The target is a DUF59 domain-containing protein from Archaea.

Target sequence: MPMMTDLAEEVRKALAKLRNPVSNAPEIFLECDVVIEKMGENILHIILYARDPYSPKLLIYAEAAKRIASKTPGVAKVYVEVRNHFMAEQINLMLNG

Starting nanobody, numbered sequentially along the chain like the target: QVQLQESGGGLVQAGGSLRLSCAASGGTSSIKIMAWFRQAPGKAREFAAGILVRGGGTDYEDSVKGRFTISRDNAKNTMYLQMNSLKPEDTAVYYCAAGVIDYGEDYDFGDAYYYWGKGTQVTVSS

Predicted structure:
Amino acid sequence: MPMMTDLAEEVRKALAKLRNPVSNAPEIFLECDVVIEKMGENILHIILYARDPYSPKLLIYAEAAKRIASKTPGVAKVYVEVRNHFMAEQINLMLNG
Amino acid sequence: QVQLQESGGGLVQAGGSLRLSCAASGGTSSIKIMAWFRQAPGKAREFAAGILVRGGGTDYEDSVKGRFTISRDNAKNTMYLQMNSLKPEDTAVYYCAAGVIDYGEDYDFGDAYYYWGKGTQVTVSS
């Protein structure tokens, strides 16, 4: 029986389903250190720490993380924040504005 | 398929100005971010300036802040880099880059790519 109260773990599992087609590795976790925090009932904050501060894919992973997490049952609101990236401030304004 | 064509490079004296253009064609509605990178001789390619298509937010590498201005004309699908107060250390090949997300029929996730132009040479003589 799945745990009813761990939305962060369910979201982490959902994000891990994005797989590199060659290596079968979870791409978001390959490219980022991922932290998921509960901000309130059914409200999550996902922080993506870029491993490569210049990776052009960070915007793409941030948008994917927001879409995937938003469709996870039990999640009402998701805030995605990028850190350690050359466009982080502008990406965060776009995602959360 | 997105195709990128840079123009506007050339030789200029220190203190001068150039304006680079990057015309995008093909599947341009999927473009989410555009940027200029540059590669000086013997150095790695580095970020110079970037713009988010949604909202128009811009950011710059520290050494070009105040001298370079990135902009985009949505109607023409063209990005520009206005380069003022040019210095010899700005000498590089300048590359246009476009980040796209290809959302298939499943909008939960899409494939992401960068497309790159072939580059345009900027040479600043002292």

Every structure and binding outcome here is a prediction from modeled complexes, not a measurement.

The first trial combines G50L and I51V in the nanobody's CDR2 with Y107S in CDR3, which is predicted to hurt binding. G50 and I51 only graze target M87, and Y107 only grazes target R67 and K71. The mutant has no reliable pose, so contacts cannot explain the loss, and the starting design stays.

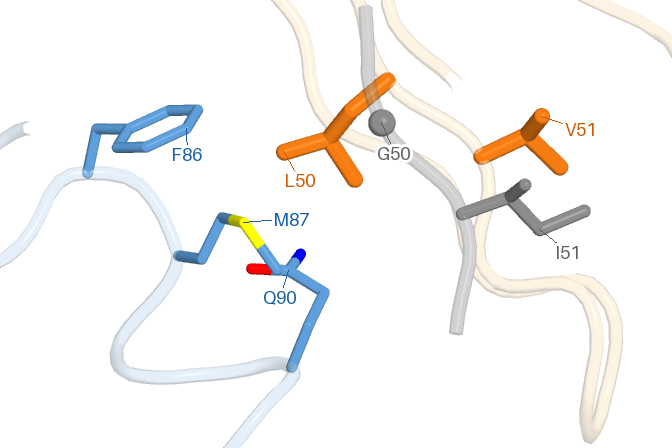
G50L and I51V near target F86, M87 and Q90, with old side chains gray, new ones orange and target residues blue. Dashes in these pictures mark polar contacts in a single prediction; some don't hold up in repeat predictions, and the text doesn't count them.

Against the target, the CDR3 mutations G99I, Y107G and F109Y make for a much better predicted binder. G99 has no steady contact, whereas I99 packs against target P56 and F86. Y109 trades phenylalanine's contact with target L18 for packing on N20 and P21 and hydrogen bonds to N20, E27 and K57. G107's backbone hydrogen-bonds to target R67, and binder D111 gains a salt bridge to target K57.

Added hydrophobic contact and a hydroxyl among polar partners are both plausible reasons for the gain. All three mutations carry forward in the best design so far.

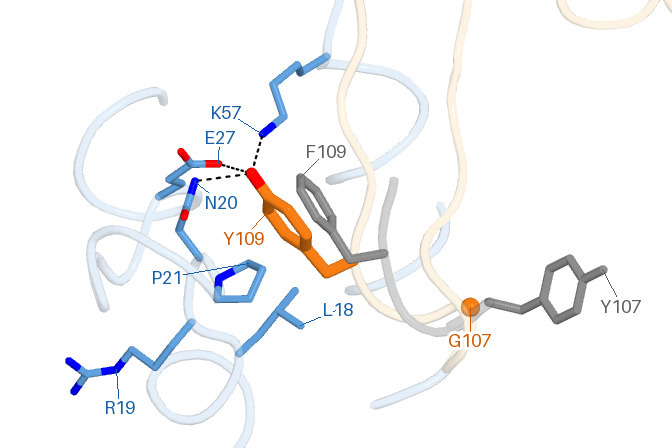
F109Y and Y107G by target L18, N20, P21, E27 and K57, with the old binder laid onto the new pose.

For the variant with R54K in CDR2 and Y113L in CDR3, the interface is predicted to bind much worse. Binder R54 only brushes target E63 and M94, and Y113 only brushes target P56. Such light contacts do not explain the drop, and the mutant gives no dependable pose.

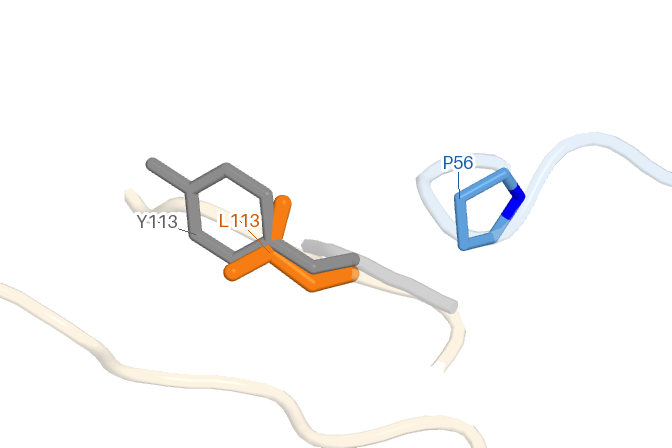
Y113L beside target P56.

Relative to the best design so far, R54Q, D59G and Y114F make the predicted interaction far weaker. Binder Q54 has no steady contact, and G59 removes a negative charge near target E89 but hardly reaches Q90. In CDR3, F114 packs against target P56 and F86, yet lacks tyrosine's hydrogen bond to the backbone of target Y54. That bond may matter, though the CDR2 changes could also be responsible.

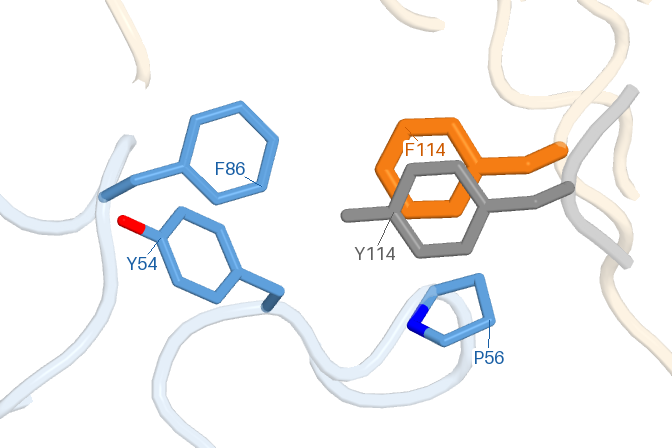
Y114F with target Y54, P56 and F86.

Next come I99E, G110L and Y113N, which are predicted to hurt binding badly. E99 keeps target P56 but loses F86, and its charge probably suits this nonpolar patch poorly. L110 exchanges a backbone hydrogen bond to target K57 for packing on I60, while N113 still only skims target P56. Binder D108 also loses a salt bridge to target R67.

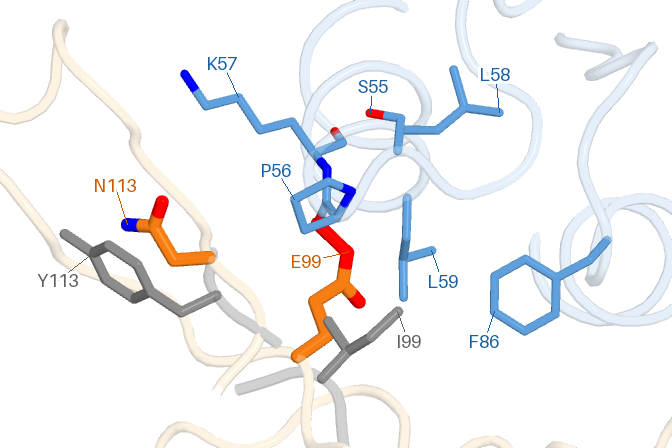
I99E and Y113N near target P56, L59 and F86.

G107Y, Y109F and Y114S together make for a much worse predicted binder. Y107 gives up the backbone bond to target R67. F109 returns to target L18 without the hydrogen bonds to N20, E27 and K57, and binder D111 loses its salt bridge. S114 loses the bond to target Y54 and scarcely reaches P56. With so much removed, no single loss can take the blame.

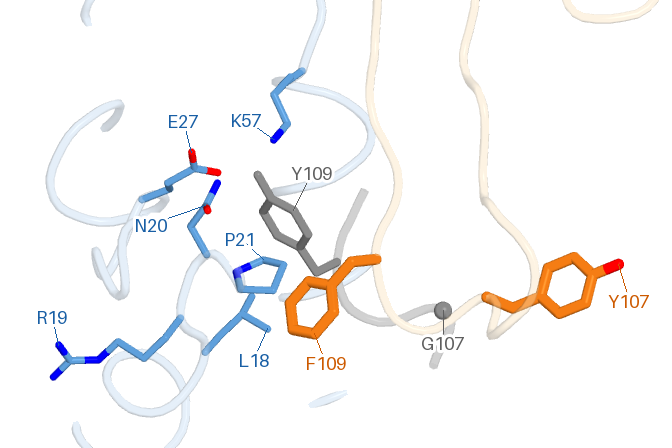
Y109F and G107Y, shown with target L18, N20, P21, E27 and K57.

With L52Q and G57T in CDR2, the modeled interface binds far worse. L52 lies against target M87, Q90 and M94, while binder G57 has only a light touch on M87 and Q90. Polar glutamine may be a poor partner for the methionines, but there is no trustworthy mutant pose to check.

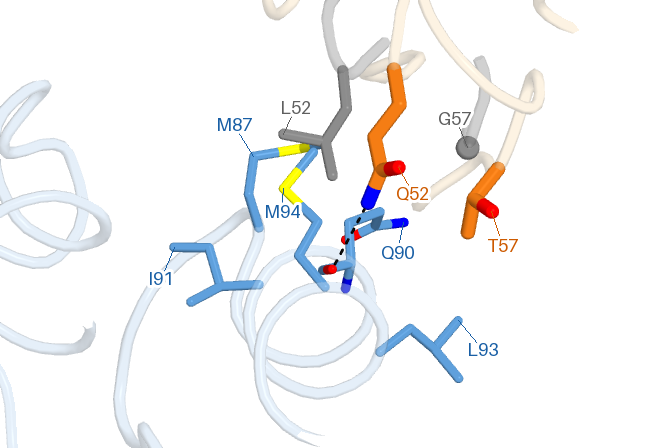
L52Q and G57T near target M87, Q90 and M94.

The CDR3 pair I101V and G110N makes the predicted interaction stronger. The smaller V101 keeps target I60 and lets go of L59. N110 loses glycine's backbone bond to target K57 and just grazes I60. Binder Y103 also loses a hydrogen bond to target E63, and D108 its salt bridge to target R67. These losses do not explain the improvement, but both mutations join the best design so far.

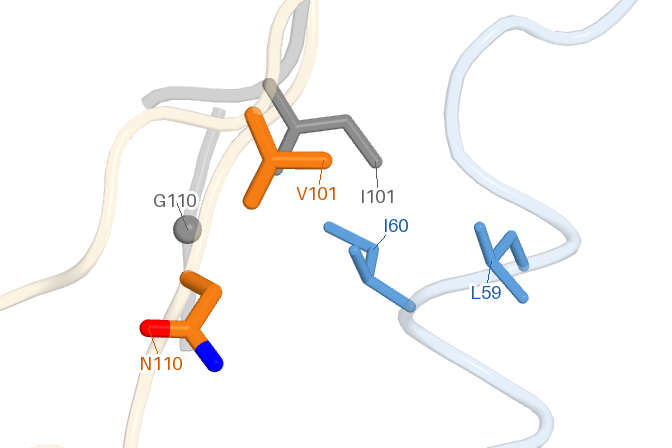
I101V and G110N beside target L59 and I60.

The following trial pairs T58I in CDR2 with I99F in CDR3, which is predicted to hurt binding severely. T58 hydrogen-bonds to target Q90 through its backbone, and I99 sits against target P56 and F86. A phenyl ring might crowd that spot, though the mutant's pose is too uncertain to tell.

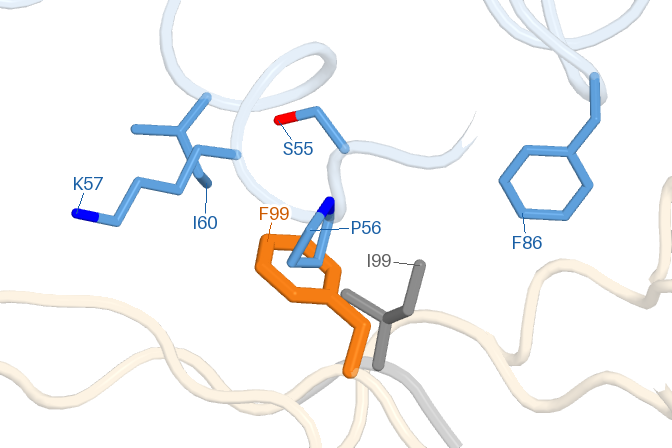
I99F near target P56 and F86.

I33L in CDR1, with D108G and D111Y in CDR3, makes for a worse predicted binder. L33 keeps target M87 and adds F86, while binder I99 loses F86. G108 drops the backbone bond to target R67, and Y111 replaces the salt bridge to target K57 with glancing contacts on P21 and I60. The lost polar links may outweigh the new packing.

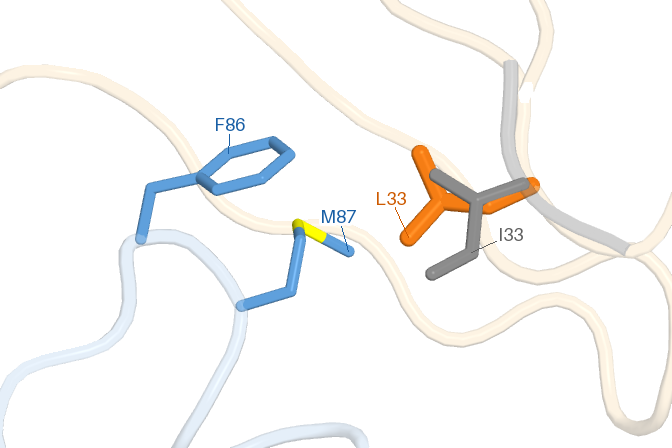
I33L against target F86 and M87.

For the V101W and D111M variant, the interface is expected to bind much worse. A bulky tryptophan replaces the valine resting on target I60, and a neutral methionine replaces the aspartate paired with target K57. Crowding and the missing charge are both possible causes, but no reliable pose emerges.

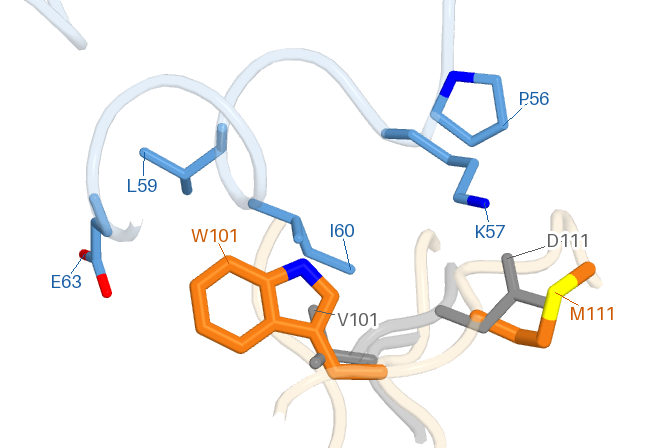
V101W and D111M near target K57, L59 and I60.

D59W and Y109P make the computed interaction far weaker. Binder W59 packs against target M87 and Q90 and hydrogen-bonds to the backbone of F86, but binder L52 loses target M87 and M94. P109 contacts only target I60, abandoning tyrosine's packing along L18 to P21 and its hydrogen bonds to N20, E27 and K57. Tryptophan's new contacts apparently cannot make up for this.

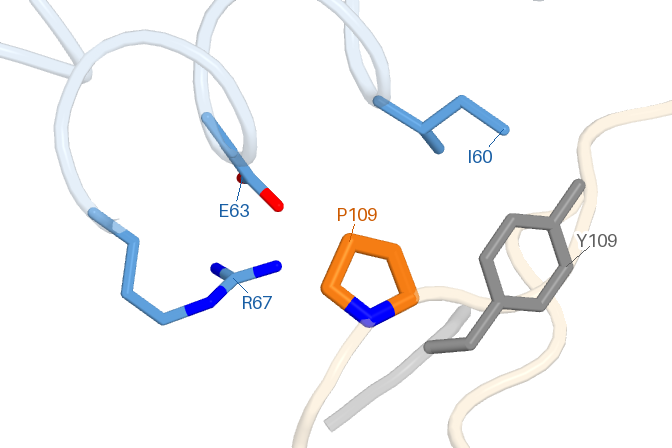
Y109P with target I60, E63 and R67, with the old binder laid onto the new pose.

Another trial brings in G57D and I99L, which are predicted to hurt binding greatly. Binder D57 only brushes target L93. L99 keeps target P56 but swaps F86 for L59, while binder F47 loses target Y54 and L52 loses target M87. Isoleucine's shape may matter as well as its hydrophobicity, though the added aspartate could also disturb the fit.

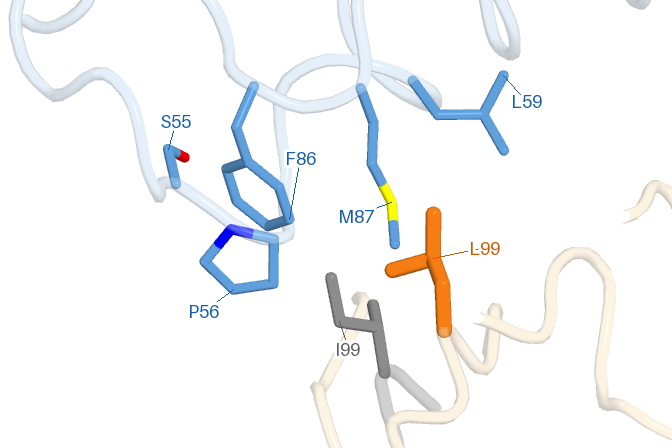
I99L among target P56, L59 and F86.

G57A, N110Y and D111L make for a far poorer predicted binder. All three add packing: A57 on target Q90, Y110 on target L18 and I60, and L111 on target P21. However, the salt bridge to target K57 disappears, and binder Y109 loses its hydrogen bonds to target N20 and E27. Nonpolar contact seems a poor substitute for this network.

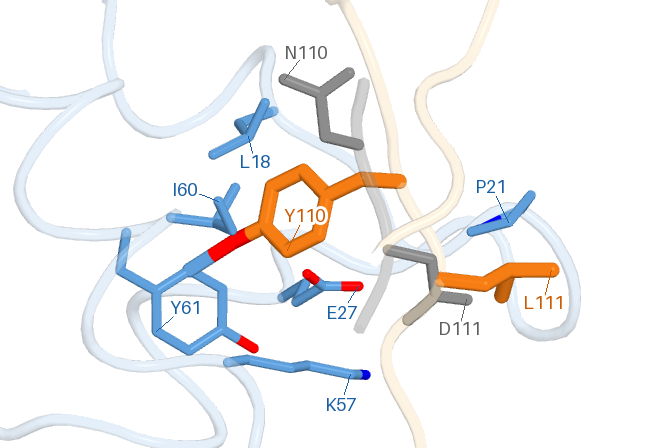
N110Y and D111L near target L18, P21, K57 and I60.

With Y109F and N110G, the interface is predicted to bind worse. F109 preserves the packing on target L18, R19, N20, P21 and E27, but has no hydroxyl to bond with N20, E27 and K57. G110 regains its backbone bond to target K57. Because the ring's contacts survive, this suggests that the hydroxyl itself helps, although reverting position 110 may contribute to the decline.

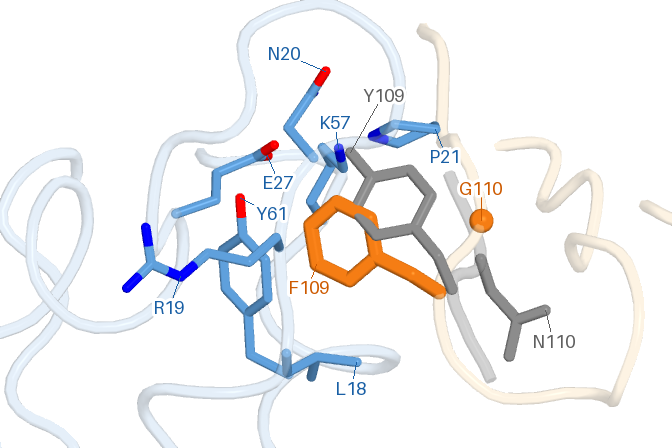
Y109F and N110G with target L18, N20, P21, E27 and K57.

Relative to the best design so far, N110M, D111V and Y113L make the predicted interaction much weaker. M110 finds no steady partner, and L113, like the tyrosine, only skims target P56. V111 gives up the salt bridge to target K57 and hardly reaches I60. Binder Y109 again loses its bond to target N20, hinting that D111 helps hold this part of CDR3 in place.

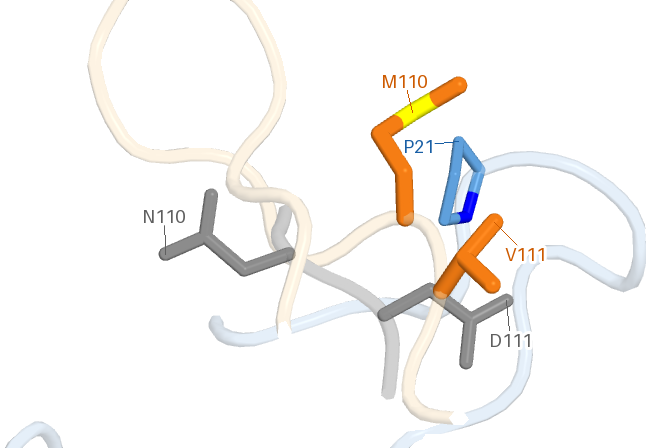
N110M and D111V near target P21, with the old binder laid onto the new pose.

Then come G50F, D59V and N110E, which are predicted to hurt binding sharply. F50 packs against target F86, M87 and Q90, and V59 against Q90, but binder L52 loses target M87, Q90 and M94. The new ring may be displacing the leucine. E110 contacts target I60 while placing a negative charge near target E63, a likely repulsion.

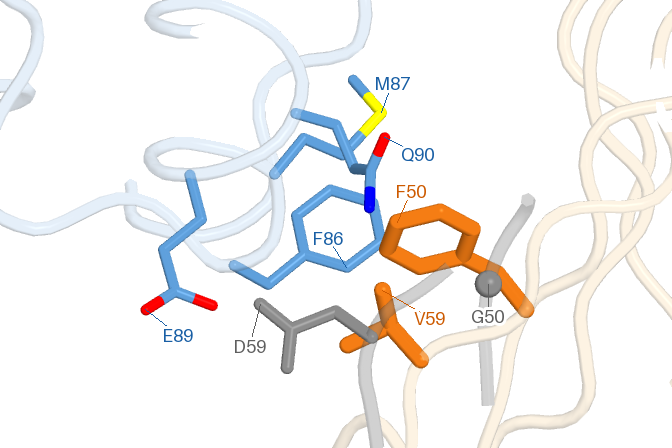
D59V and G50F by target F86, M87, E89 and Q90.

I51L, G107S and D108Y make for an essentially unchanged predicted binder. L51 and S107 graze target M87 and R67, just as the old residues do. Y108 keeps the backbone bond to target R67 and adds packing on L18, while binder L52 loses target M87. A bond made through the backbone can evidently survive a very different side chain. The mutations are not kept.

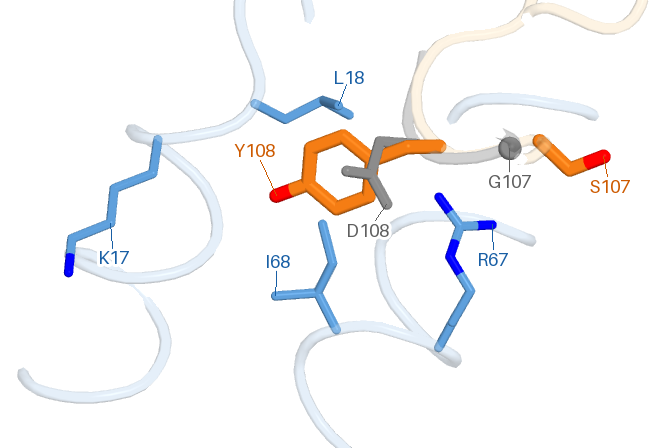
D108Y and G107S near target L18 and R67.

For the G50S and N110T variant, the modeled interface binds far worse. S50 now packs against target M87 and T110 against target I60, while binder Y109 loses its packing on target E27. These modest shifts do not account for so large a drop.

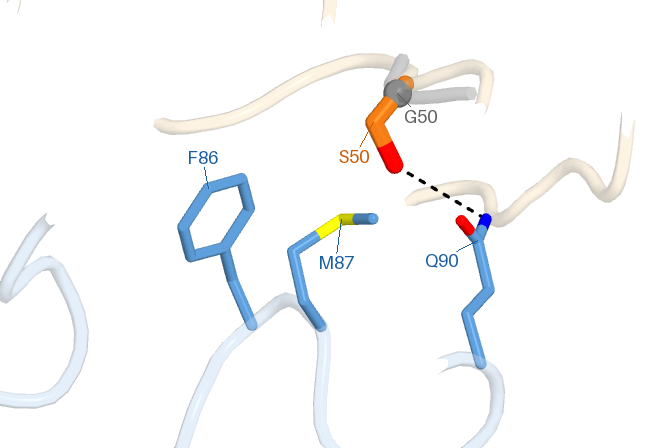
G50S beside target F86, M87 and Q90.

The best design overall carries G99I, I101V, Y107G, F109Y and G110N, all in CDR3. It has a confidently modeled interface and is predicted to bind far better than the starting nanobody.

Final sequence: QVQLQESGGGLVQAGGSLRLSCAASGGTSSIKIMAWFRQAPGKAREFAAGILVRGGGTDYEDSVKGRFTISRDNAKNTMYLQMNSLKPEDTAVYYCAAIVVDYGEDGDYNDAYYYWGKGTQVTVSS

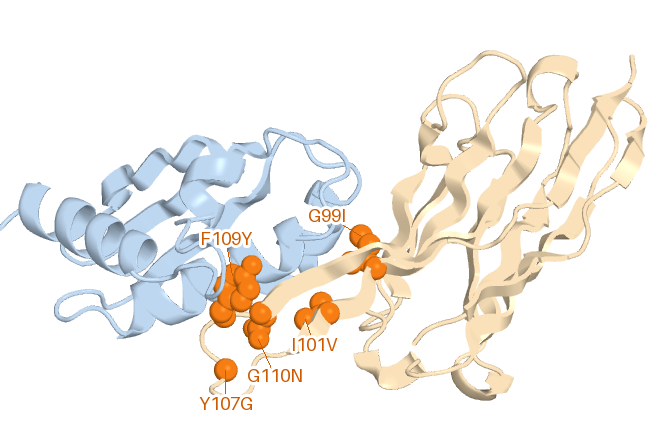
The final complex, with the target pale blue, the binder pale orange and side chains that differ from the start as orange spheres.

For this target, the predictions favor hydrophobic packing alongside a few well-placed polar groups. Isoleucine at binder position 99 covers target P56 and F86, with framework F37 and F47 against target Y54. Binder I33 meets target M87, L52 lies along M87, Q90, I91 and M94, and a compact valine at 101 rests on target I60.

On the polar side, the predictions favor tyrosine at binder position 109, with its ring against target L18 to P21 and hydrogen bonds to N20, E27 and K57. They also favor aspartate at 111 to pair with target K57, and tyrosine at 114 to reach the backbone of target Y54. Binder positions 58 and 108 bond to target Q90 and R67 through their backbones, and 108 appears to tolerate a larger side chain.

The changes to avoid are removing those hydroxyls or the charge at 111, replacing I99 or L52, and enlarging the CDR2 glycines at 50 and 57. Each comes only in combination with other mutations, so these are leanings rather than isolated effects. Extra packing repeatedly fails to improve predicted binding when established contacts are lost along the way.